User: The target is the DUF3006 domain-containing protein from Bacillales. What are the two starting sequences?

Advisor: Here they are. Every structure and binding effect we discuss is computed, not measured, so any of it may turn out to be wrong.
Target: MRTMTKGQRYTLDRIDDGFYVFLYYENEQKELVIPVTELSAELTEGDVVELFIEDAHYKVRILQEETKDLQKKVENLLEKLKNKK
Starting binder: MSSRRARIREKFRSAILRLIRRLARSGRSNAEEIVEALMDVAEDPNIEDALDKLEKLLRAVEETSSDDEEDEIILSALRRLIRLLRRLIRAEKQ

This is the structural model for those sequences.
């Protein structure tokens, strides 16, 4: 069964003065800034999310597998560098 | 005075970690070399040495980006890190 979730993907770069600052997943030079009060989910830096608008409200979905994959990539990279020393 | 320097240091460390995360996503062939240099910068307690390392890293990335790829993200982030570190050095001398 395929889930057709229509949203733009982002990575949460930081939380800054009550704002989430997202980077577009495909172009990290583009930022999207959303007040934390406009999203009902609590997010952590590095979360990969889908974000879309329904009825003039932001809706966010944490992409758990993509988030874990990013975490693994970072961990693997750092472990490789430690072991080369 | 120490709280202001500590805040700039935390911003610098956070910016390094964010760049490492972006490099891990990128799949670039030179990502490991760049991350290794960034870790060396982050671990250096001498901020003037850290600045010299960052400036050398920026030059090295500039030399390998001759083919107009998506290197602007990395270069922009490196230049931002250099600006933050220069601010920290100035704050410590004042």
């Amino acid at each position: 069964m395929r889930t057709m979730t229509k949203g733009q993907r982002y990575t949460l770069d930081r939380i800054d003065d009550g704002f989430y600052v997202f980077l577009y997943y495909e172009n990290e030079q583009k930022e999207l800034v959303i007040p934390v009060t406009e999203l009902s989910a609590e997010l952590t830096e590095g979360d990969v999310v889908e974000l879309f608008i329904e009825d003039a409200h932001y809706k966010v979905r944490i992409l758990q597998e993509e988030t874990k994959d990013l975490q693994k990539k970072v961990e693997n990279l750092l472990e490789k560098l430690k072991n080369k020393k | 005075m120490s709280s202001r320097r500590a805040r700039i240091r935390e911003k610098f460390r956070s910016a390094i970690l964010r760049l490492i995360r972006r490099l891990a996503r990128s799949g670039r062939s030179n990502a490991e070399e760049i991350v290794e240099a960034l870790m060396d910068v982050a671990e250096d307690p001498n901020i003037e040495d850290a600045l010299d390392k960052l400036e050398k890293l920026l030059r090295a990335v500039e030399e390998t980006s001759s083919d107009d790829e998506e290197d602007e993200i990395i270069l922009s982030a490196l230049r931002r890190l250099i600006r933050l570190l220069r601010r920290l050095i100035r704050a410590e001398k004042q």

User: Round one is a single substitution in the binder's helix 1, R to N at position 21. Tag the variant with one of: better, worse, tie.

Advisor: Worse, by prediction, so the starting binder stays the current lead. Neither version gives a dependable modelled pose, so there are no contacts to compare. The swap trades a long, positively charged side chain for a short neutral one, but how that matters here can't be read from the models.

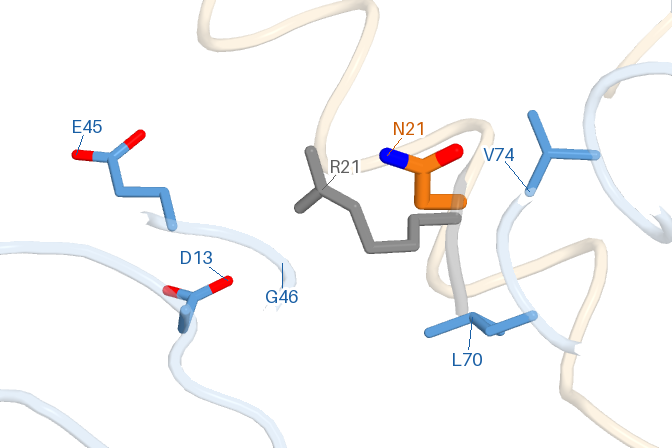
R to N at position 21, drawn with the target's D13, E45, G46, L70 and V74; the old side chain is gray, the new one orange and the target's residues blue. The close-ups each come from a single predicted structure, whose polar contacts are dashed; the text follows the consensus of the predictions, so the two can differ.

User: Round two brings three substitutions together: A to E at position 31 in helix 2, plus E to N at 69 and L to S at 81, both in helix 4. Is the trio expected to be affinity-enhancing or affinity-reducing?

Advisor: Expected to be enhancing, and all three carry forward in the new current lead. The complex now has a pose worth reading. In it, the binder's E31 lies against the target's L77, while N69 and S81 make no lasting contact with the target. With no trusted pose beforehand and three changes at once, the gain can't be assigned to any one of them.

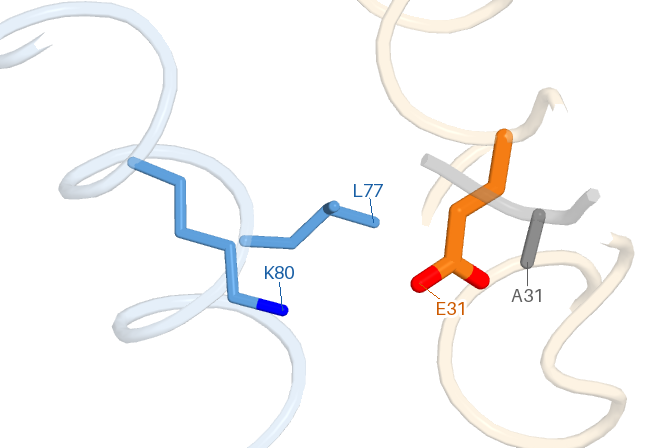
A to E at position 31, drawn with the target's L77 and K80.

User: Next is V to A at position 35, in helix 2. In which direction does it push binding?

Advisor: Upward, the prediction says, and A35 joins the current lead. V35 rests against the target's L77 and L81, and the smaller alanine still reaches both. Nearby, the binder's I20 shifts from V74 to L78, and R22 gains contact with the target's L23. Perhaps the smaller side chain relieves some crowding while staying nonpolar.

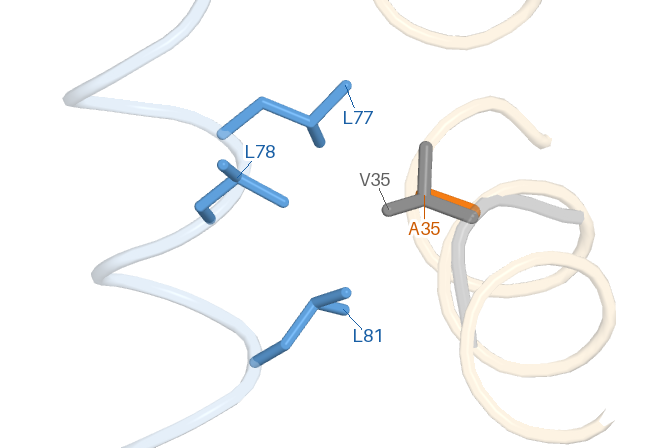
V to A at position 35, drawn with the target's L77, L78 and L81.

User: Good or bad for binding: E to N at position 32, also in helix 2?

Advisor: Bad, as modelled, and the current lead keeps E32. That glutamate forms salt bridges with the target's K80 and K84. Asparagine has no charge to offer them and only grazes L77, K80 and L81. The binder's R21 picks up a hydrogen bond to the backbone of D13 and a salt bridge with E45, yet the variant still ranks lower. Losing the negative charge is the likely reason.

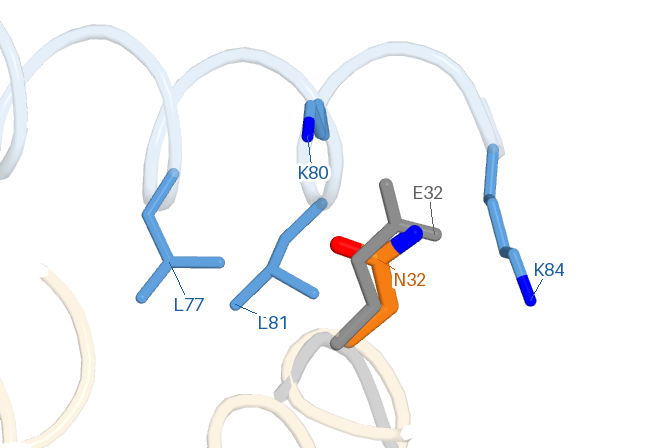
E to N at position 32, drawn with the target's L77, K80, L81 and K84.

User: I'm tempted to drop the next pair from the panel: E to Q at position 32 with A to K at position 35. Would that mean missing a better binder?

Advisor: No, drop it; predicted binding declines sharply, and the current lead stands. There is no longer a pose to trust, so the new contacts can't be described. What is at stake is E32's pairing with K80 and K84, and A35's contact with L77 and L81. Glutamine gives up the negative charge, and lysine brings a positive one to a greasy spot. Either could hurt, and this round doesn't separate them.

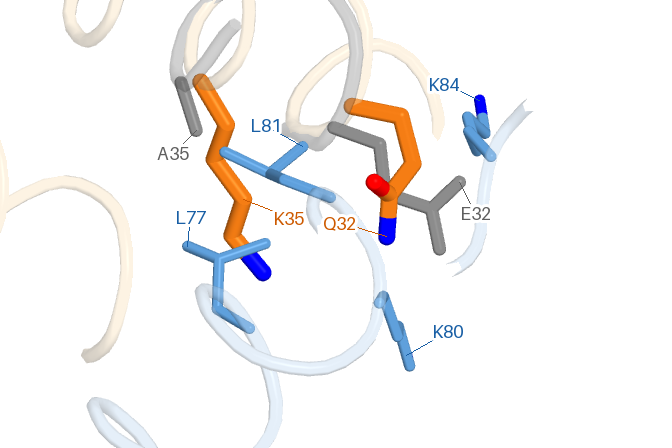
E to Q at position 32 and A to K at position 35, laid onto the earlier design's pose with the target's L77, K80, L81 and K84.

User: Real talk, is R to W at position 22, in helix 1, bad news for binding?

Advisor: Yes, binding is predicted to suffer, and R22 stays in the current lead. The arginine has a salt bridge with the target's D13 and touches its L23. Tryptophan covers more, reaching T11, L23 and E28 and hydrogen bonding to D13, but it can't replace the charge pairing. Elsewhere, the binder's R18 loses its salt bridge with E45 and R25 its contact with E28. The extra aromatic surface apparently doesn't make up for the lost charge.

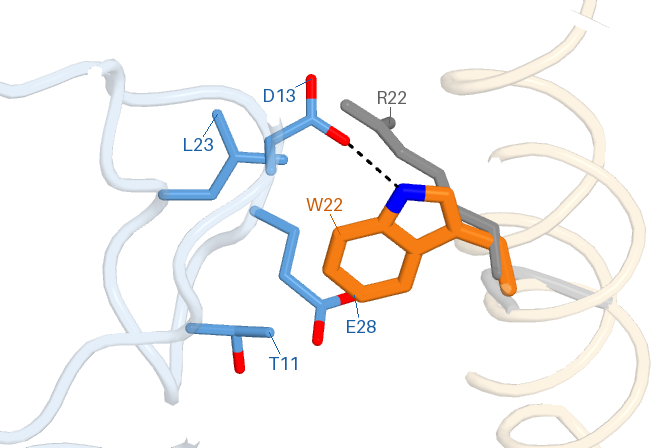
R to W at position 22, drawn with the target's T11, D13, L23 and E28.

User: Now R to P at position 18, one helical turn earlier. Tag it: better, worse or tie?

Advisor: Worse, on the prediction, so the current lead is unchanged. R18 lies along the target's D13 and R14 and forms a salt bridge with E45. Proline keeps only a faint touch on D13. R21 gains a hydrogen bond to the backbone of D13, and R80 now meets R14, without rescuing the variant. Proline is generally a poor fit inside a helix, which may be part of the problem.

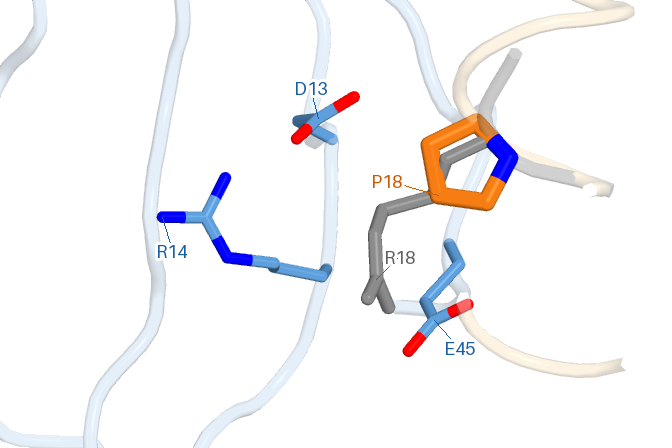
R to P at position 18, drawn with the target's D13, R14 and E45.

User: The next round pairs R to E at position 22 with R to K at position 80 in helix 4. Is that expected to be affinity-enhancing or affinity-reducing?

Advisor: Expected to be strongly reducing; neither substitution is kept. E22 still touches the target's L23, but it puts a negative charge close to D13 and E28, where R22 had a salt bridge with D13. K80 looks comfortable, with a hydrogen bond to the backbone of E28 and a salt bridge with the target's E31. Repulsion at position 22 is the more likely culprit, though the two changes weren't tested apart.

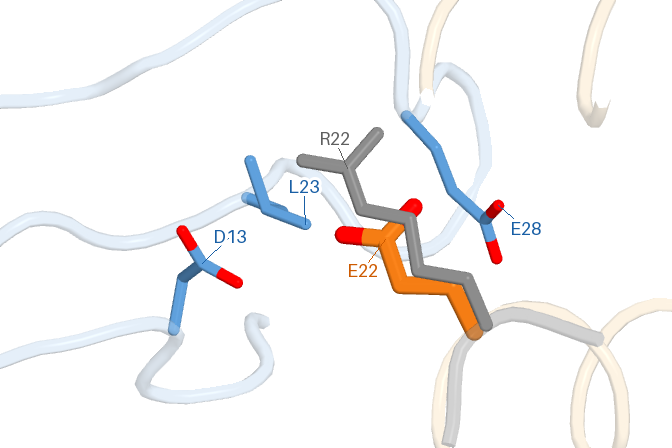
R to E at position 22, drawn with the target's D13, L23 and E28.

User: Then I to L at position 20 in helix 1, together with E to S at position 36 in helix 2. In which direction does the pair push binding?

Advisor: Upward, by prediction, and both enter the current lead. L20 holds the same contact with the target's L78 that I20 had. At position 36, glutamate only brushes L81, while serine settles against it. Removing a charge beside a greasy leucine may help, but the pair can't be split. R80 also comes to rest against the target's R14.

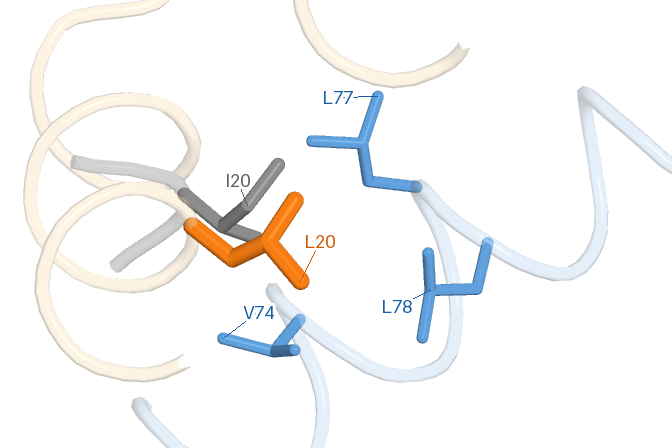
I to L at position 20, drawn with the target's V74, L77 and L78.

User: Good or bad for binding: E to Q at position 70, in helix 4?

Advisor: Neither good nor bad, according to the prediction, and the current lead keeps E70. Neither side chain makes a lasting contact with the target, so losing the charge there has little to act on.

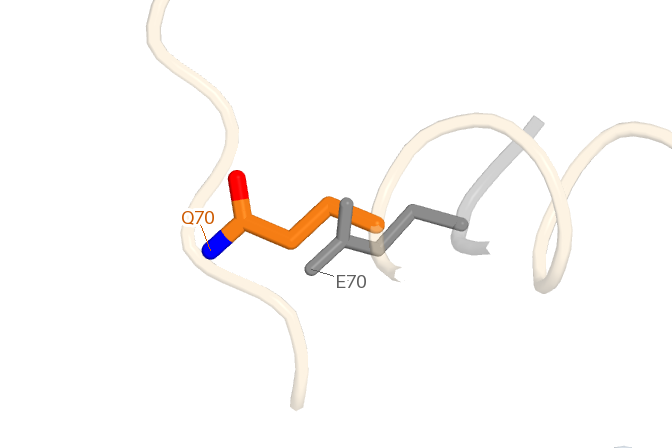
E to Q at position 70, where no target residue is close enough to be drawn.

User: I'm tempted to drop L to A at position 23 with A to M at position 24, neighbors in helix 1. Would that mean missing a better binder?

Advisor: No, drop it; binding is predicted to fall a long way, and the current lead holds. The binder's L23 sits against the target's L77, and its A24 against K73 and V74. With both changed, the model no longer settles on a trustworthy pose. One side chain shrinks and the other grows, so a poorer fit is a reasonable guess, but the blame can't be divided.

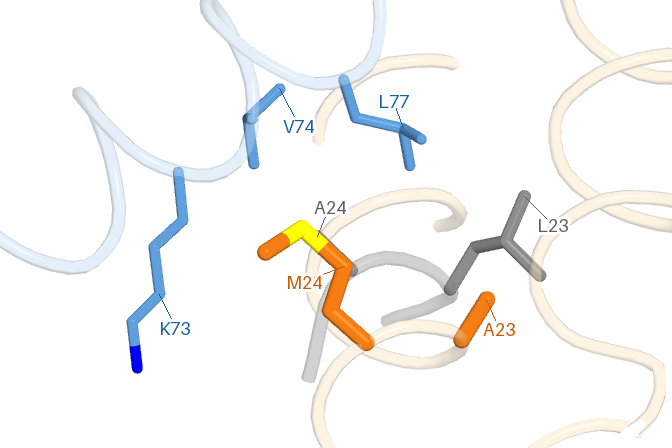
L to A at position 23 and A to M at position 24, drawn with the target's K73, V74 and L77.

User: Position 32 comes up again, this time E to W. Real talk, is it bad news for binding?

Advisor: Yes, binding is predicted to suffer badly, and E32 remains in the current lead. Tryptophan touches more of the target than glutamate does, lying along L77, K80, L81 and K84. But the salt bridge with K84 is gone, and so is the one between the binder's E31 and K80. As with asparagine at this position, the missing negative charge probably costs more than the new contacts return.

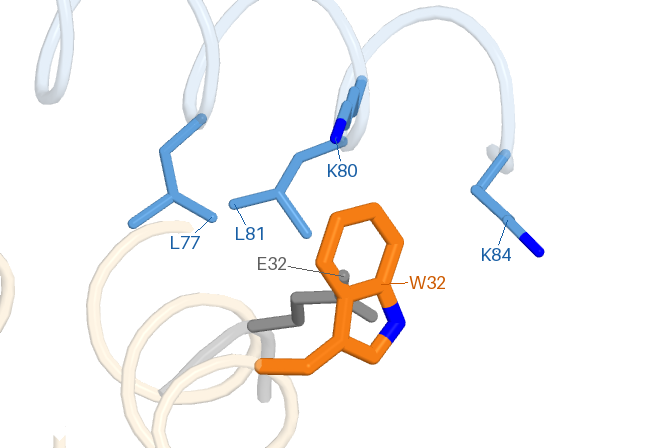
E to W at position 32, drawn with the target's L77, K80, L81 and K84.

User: Next, R to G at position 18 in helix 1, with I to S at position 73 in helix 4. Better, worse or tie?

Advisor: Better, the prediction says, and both go into the current lead. That isn't obvious from position 18 itself: R18 has a salt bridge with the target's E45 and a hydrogen bond to the backbone of D13, while G18 only skims D13. Other residues step in, though. K11 forms a salt bridge with D16, S14 hydrogen bonds to E45, and R21 hydrogen bonds to the backbone of D13. S73 stays against E28, as I73 did. Which substitution helps is unresolved.

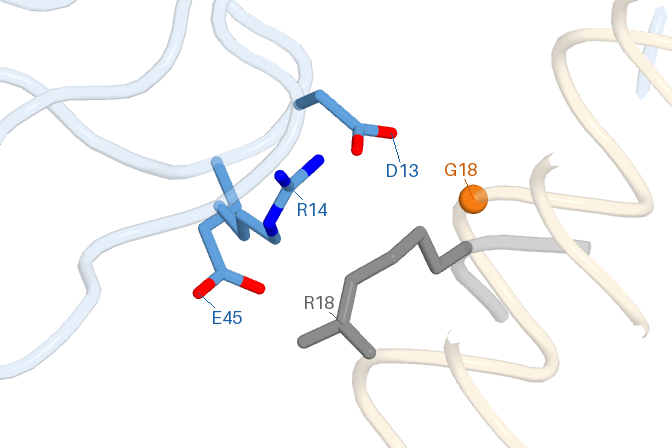
R to G at position 18, drawn with the target's D13, R14 and E45.

User: Is A to E at position 24, in helix 1, expected to be affinity-enhancing or affinity-reducing?

Advisor: Expected to be strongly reducing, so A24 stays in the current lead. Glutamate still touches the target's K73 and V74, as alanine does. Around it, however, K11 loses its salt bridge with D16, the binder's E31 loses its own with K80, and R21 comes away from V74. A larger, charged side chain probably sits poorly in a spot that suits a small nonpolar one.

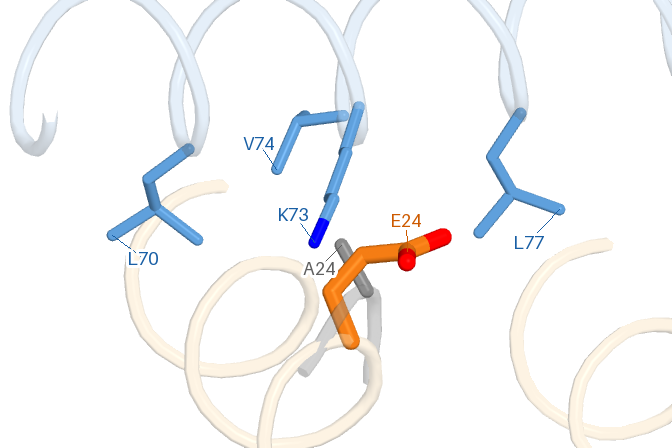
A to E at position 24, drawn with the target's L70, K73, V74 and L77.

User: And R to Y at position 25, the next residue along? In which direction does that push binding?

Advisor: Downward, and steeply, in the prediction; the current lead keeps R25. The arginine hydrogen bonds to the backbone of the target's Y25, forms a salt bridge with E28 and touches L70. The new tyrosine keeps the backbone hydrogen bond and the contact with the target's Y25, but loses E28 and L70. The binder's R22 takes up a salt bridge with E28, which isn't enough. The lost positive charge at position 25 is a plausible cause.

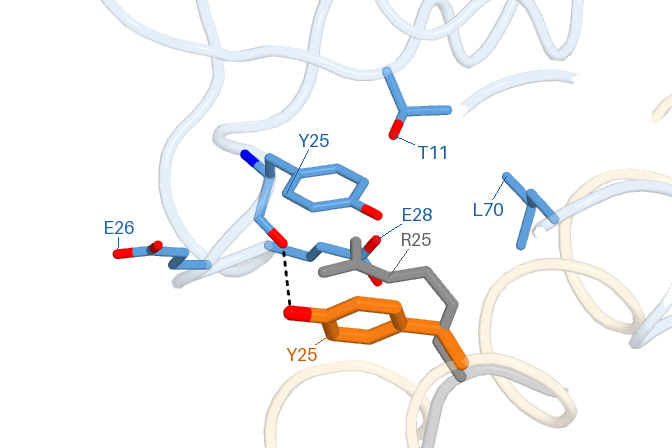
R to Y at position 25, drawn with the target's T11, Y25, E26, E28 and L70.

User: Good or bad for binding: E to I at position 72, in helix 4?

Advisor: Good, as predicted, and I72 joins the current lead. Both side chains rest against the target's Q29, so the direct contact hardly changes. Elsewhere, K11 adds a salt bridge with D17, E32 regains one with K80, and N69 reaches N27. Removing a negative charge near the target's acidic E28 may help, but the contacts don't prove it.

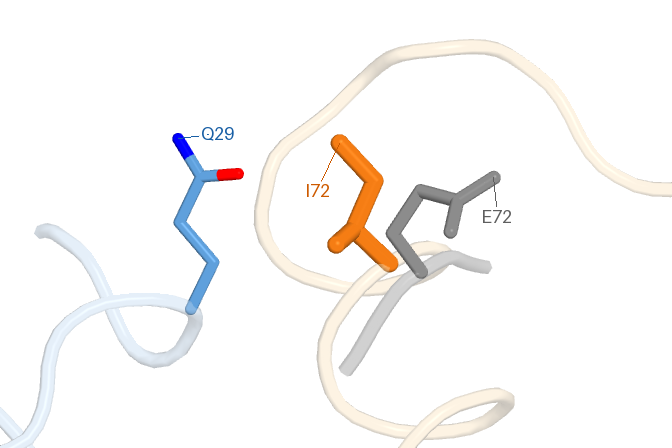
E to I at position 72, drawn with the target's Q29.

User: I'm tempted to drop a triple from the panel: A to E at position 24, E to Y at 31 and N to I at 69. Would that mean missing a better binder?

Advisor: No, drop it; predicted binding falls heavily, and the current lead is unchanged. E24 was strongly unfavorable on its own in an earlier lead, so it may account for much of this. Y31 keeps the contact with the target's L77. I69 loses N69's hydrogen bond to the backbone of E28, which a nonpolar side chain can't make, and only skims N27 and Q29. The separate costs of Y31 and I69 remain unknown.

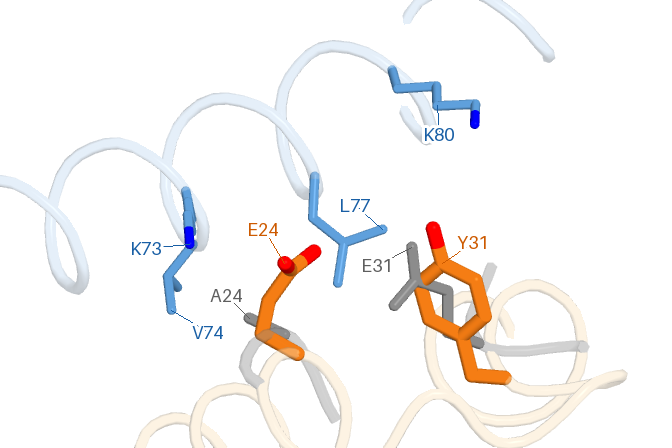
A to E at position 24 and E to Y at position 31, drawn with the target's K73, V74, L77 and K80.

User: Real talk, is S to H at position 14 in helix 1, together with N to S at 69 in helix 4, bad news for binding?

Advisor: It's neutral news: the prediction puts the pair level with the current lead, which keeps S14 and N69. H14 retains the hydrogen bond to the target's E45 and adds contact with it. S69 still touches N27 and Q29 but gives up the hydrogen bond to the backbone of E28. A small gain and a small loss may cancel, or neither may matter much.

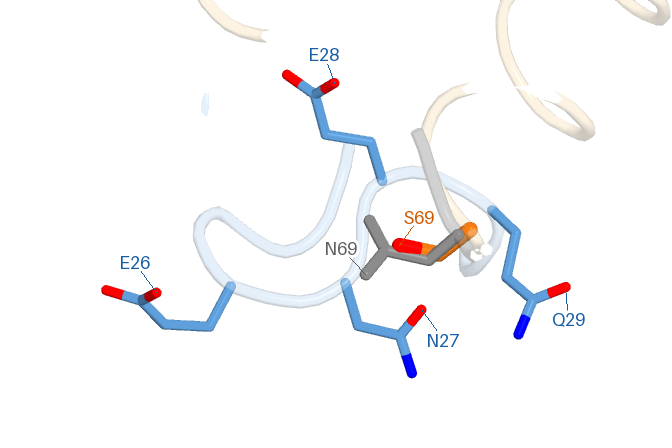
N to S at position 69, drawn with the target's E26, N27, E28 and Q29.

User: Next come three in helix 1: K to R at position 11, L to W at 20 and R to L at 25. Better, worse or tie?

Advisor: Worse by a wide margin, on the prediction, and none is adopted. R11 keeps the positive charge but loses the salt bridges with the target's D16 and D17. W20 touches V74 as well as L78. L25 still meets Y25 and L70, but it can't form R25's salt bridge with E28, and the hydrogen bond to the target's Y25 backbone goes too. Losing R25 is a likely contributor, since tyrosine there also scored badly; the other two can't be judged separately.

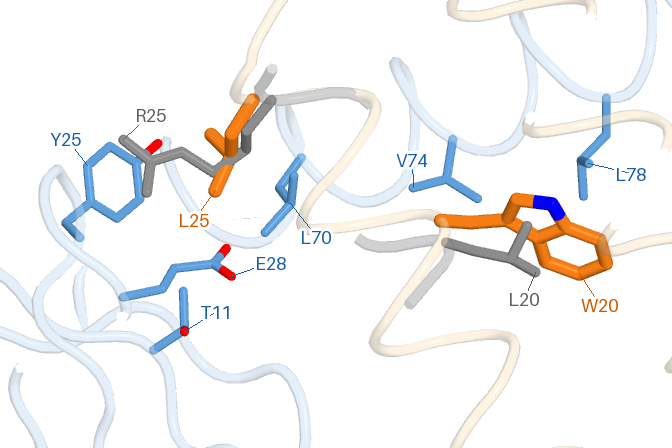
L to W at position 20 and R to L at position 25, drawn with the target's T11, Y25, E28, L70, V74 and L78.

User: So which design is the overall best, and what does this target want from a binder?

Advisor: The best is the lead set by E to I at position 72, predicted to bind far better than the starting binder.
Final binder: MSSRRARIREKFRSAILGLLRRLARSGRSNEEEIASALMDVAEDPNIEDALDKLEKLLRAVEETSSDDNEDISILSALRRSIRLLRRLIRAEKQ

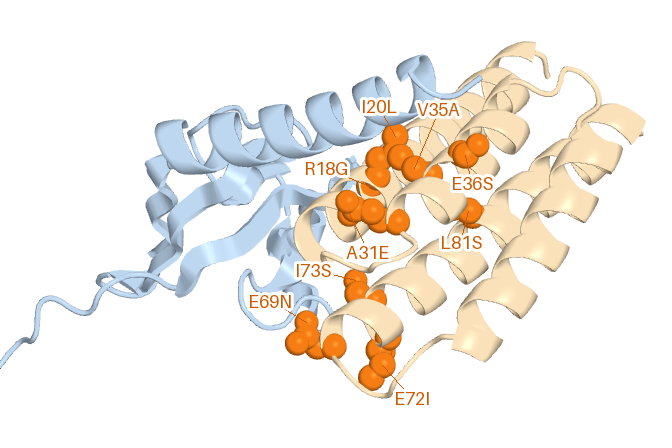
The whole final complex, with the target pale blue, the binder pale orange and the side chains that differ from the start shown as orange spheres.

The predictions favor matching two kinds of surface. The first is the target's helix running from L70 to K84, where leucines and a valine alternate with lysines. Against its greasy part, the binder places L20, L23, A24 and A35. Position 24 seems to need something small and nonpolar: glutamate there was strongly unfavorable alone. Alanine beat valine at position 35. Beside the lysines, position 32 calls for a negative charge. Asparagine and tryptophan each lost when tested alone, and glutamine lost alongside another change.

The second surface is acidic: D13, D16, D17, E28 and E45. It favors positive side chains at positions 22 and 25. Tryptophan at 22 and tyrosine at 25 both lost alone, and the glutamate tested at 22 fared very badly in a pair. K11 and R21 also serve this side in the final model, though the evidence for them is thinner. Not every arginine is needed, since the lead carries glycine at 18, but proline there was unfavorable.

Helix 4 looks more forgiving. Isoleucine at 72 helped, and serine at 69 passed without harm in a pair. The main things to avoid are a negative charge facing the acidic patch, a charge pressed into the greasy strip, and trading a salt bridge for sheer bulk.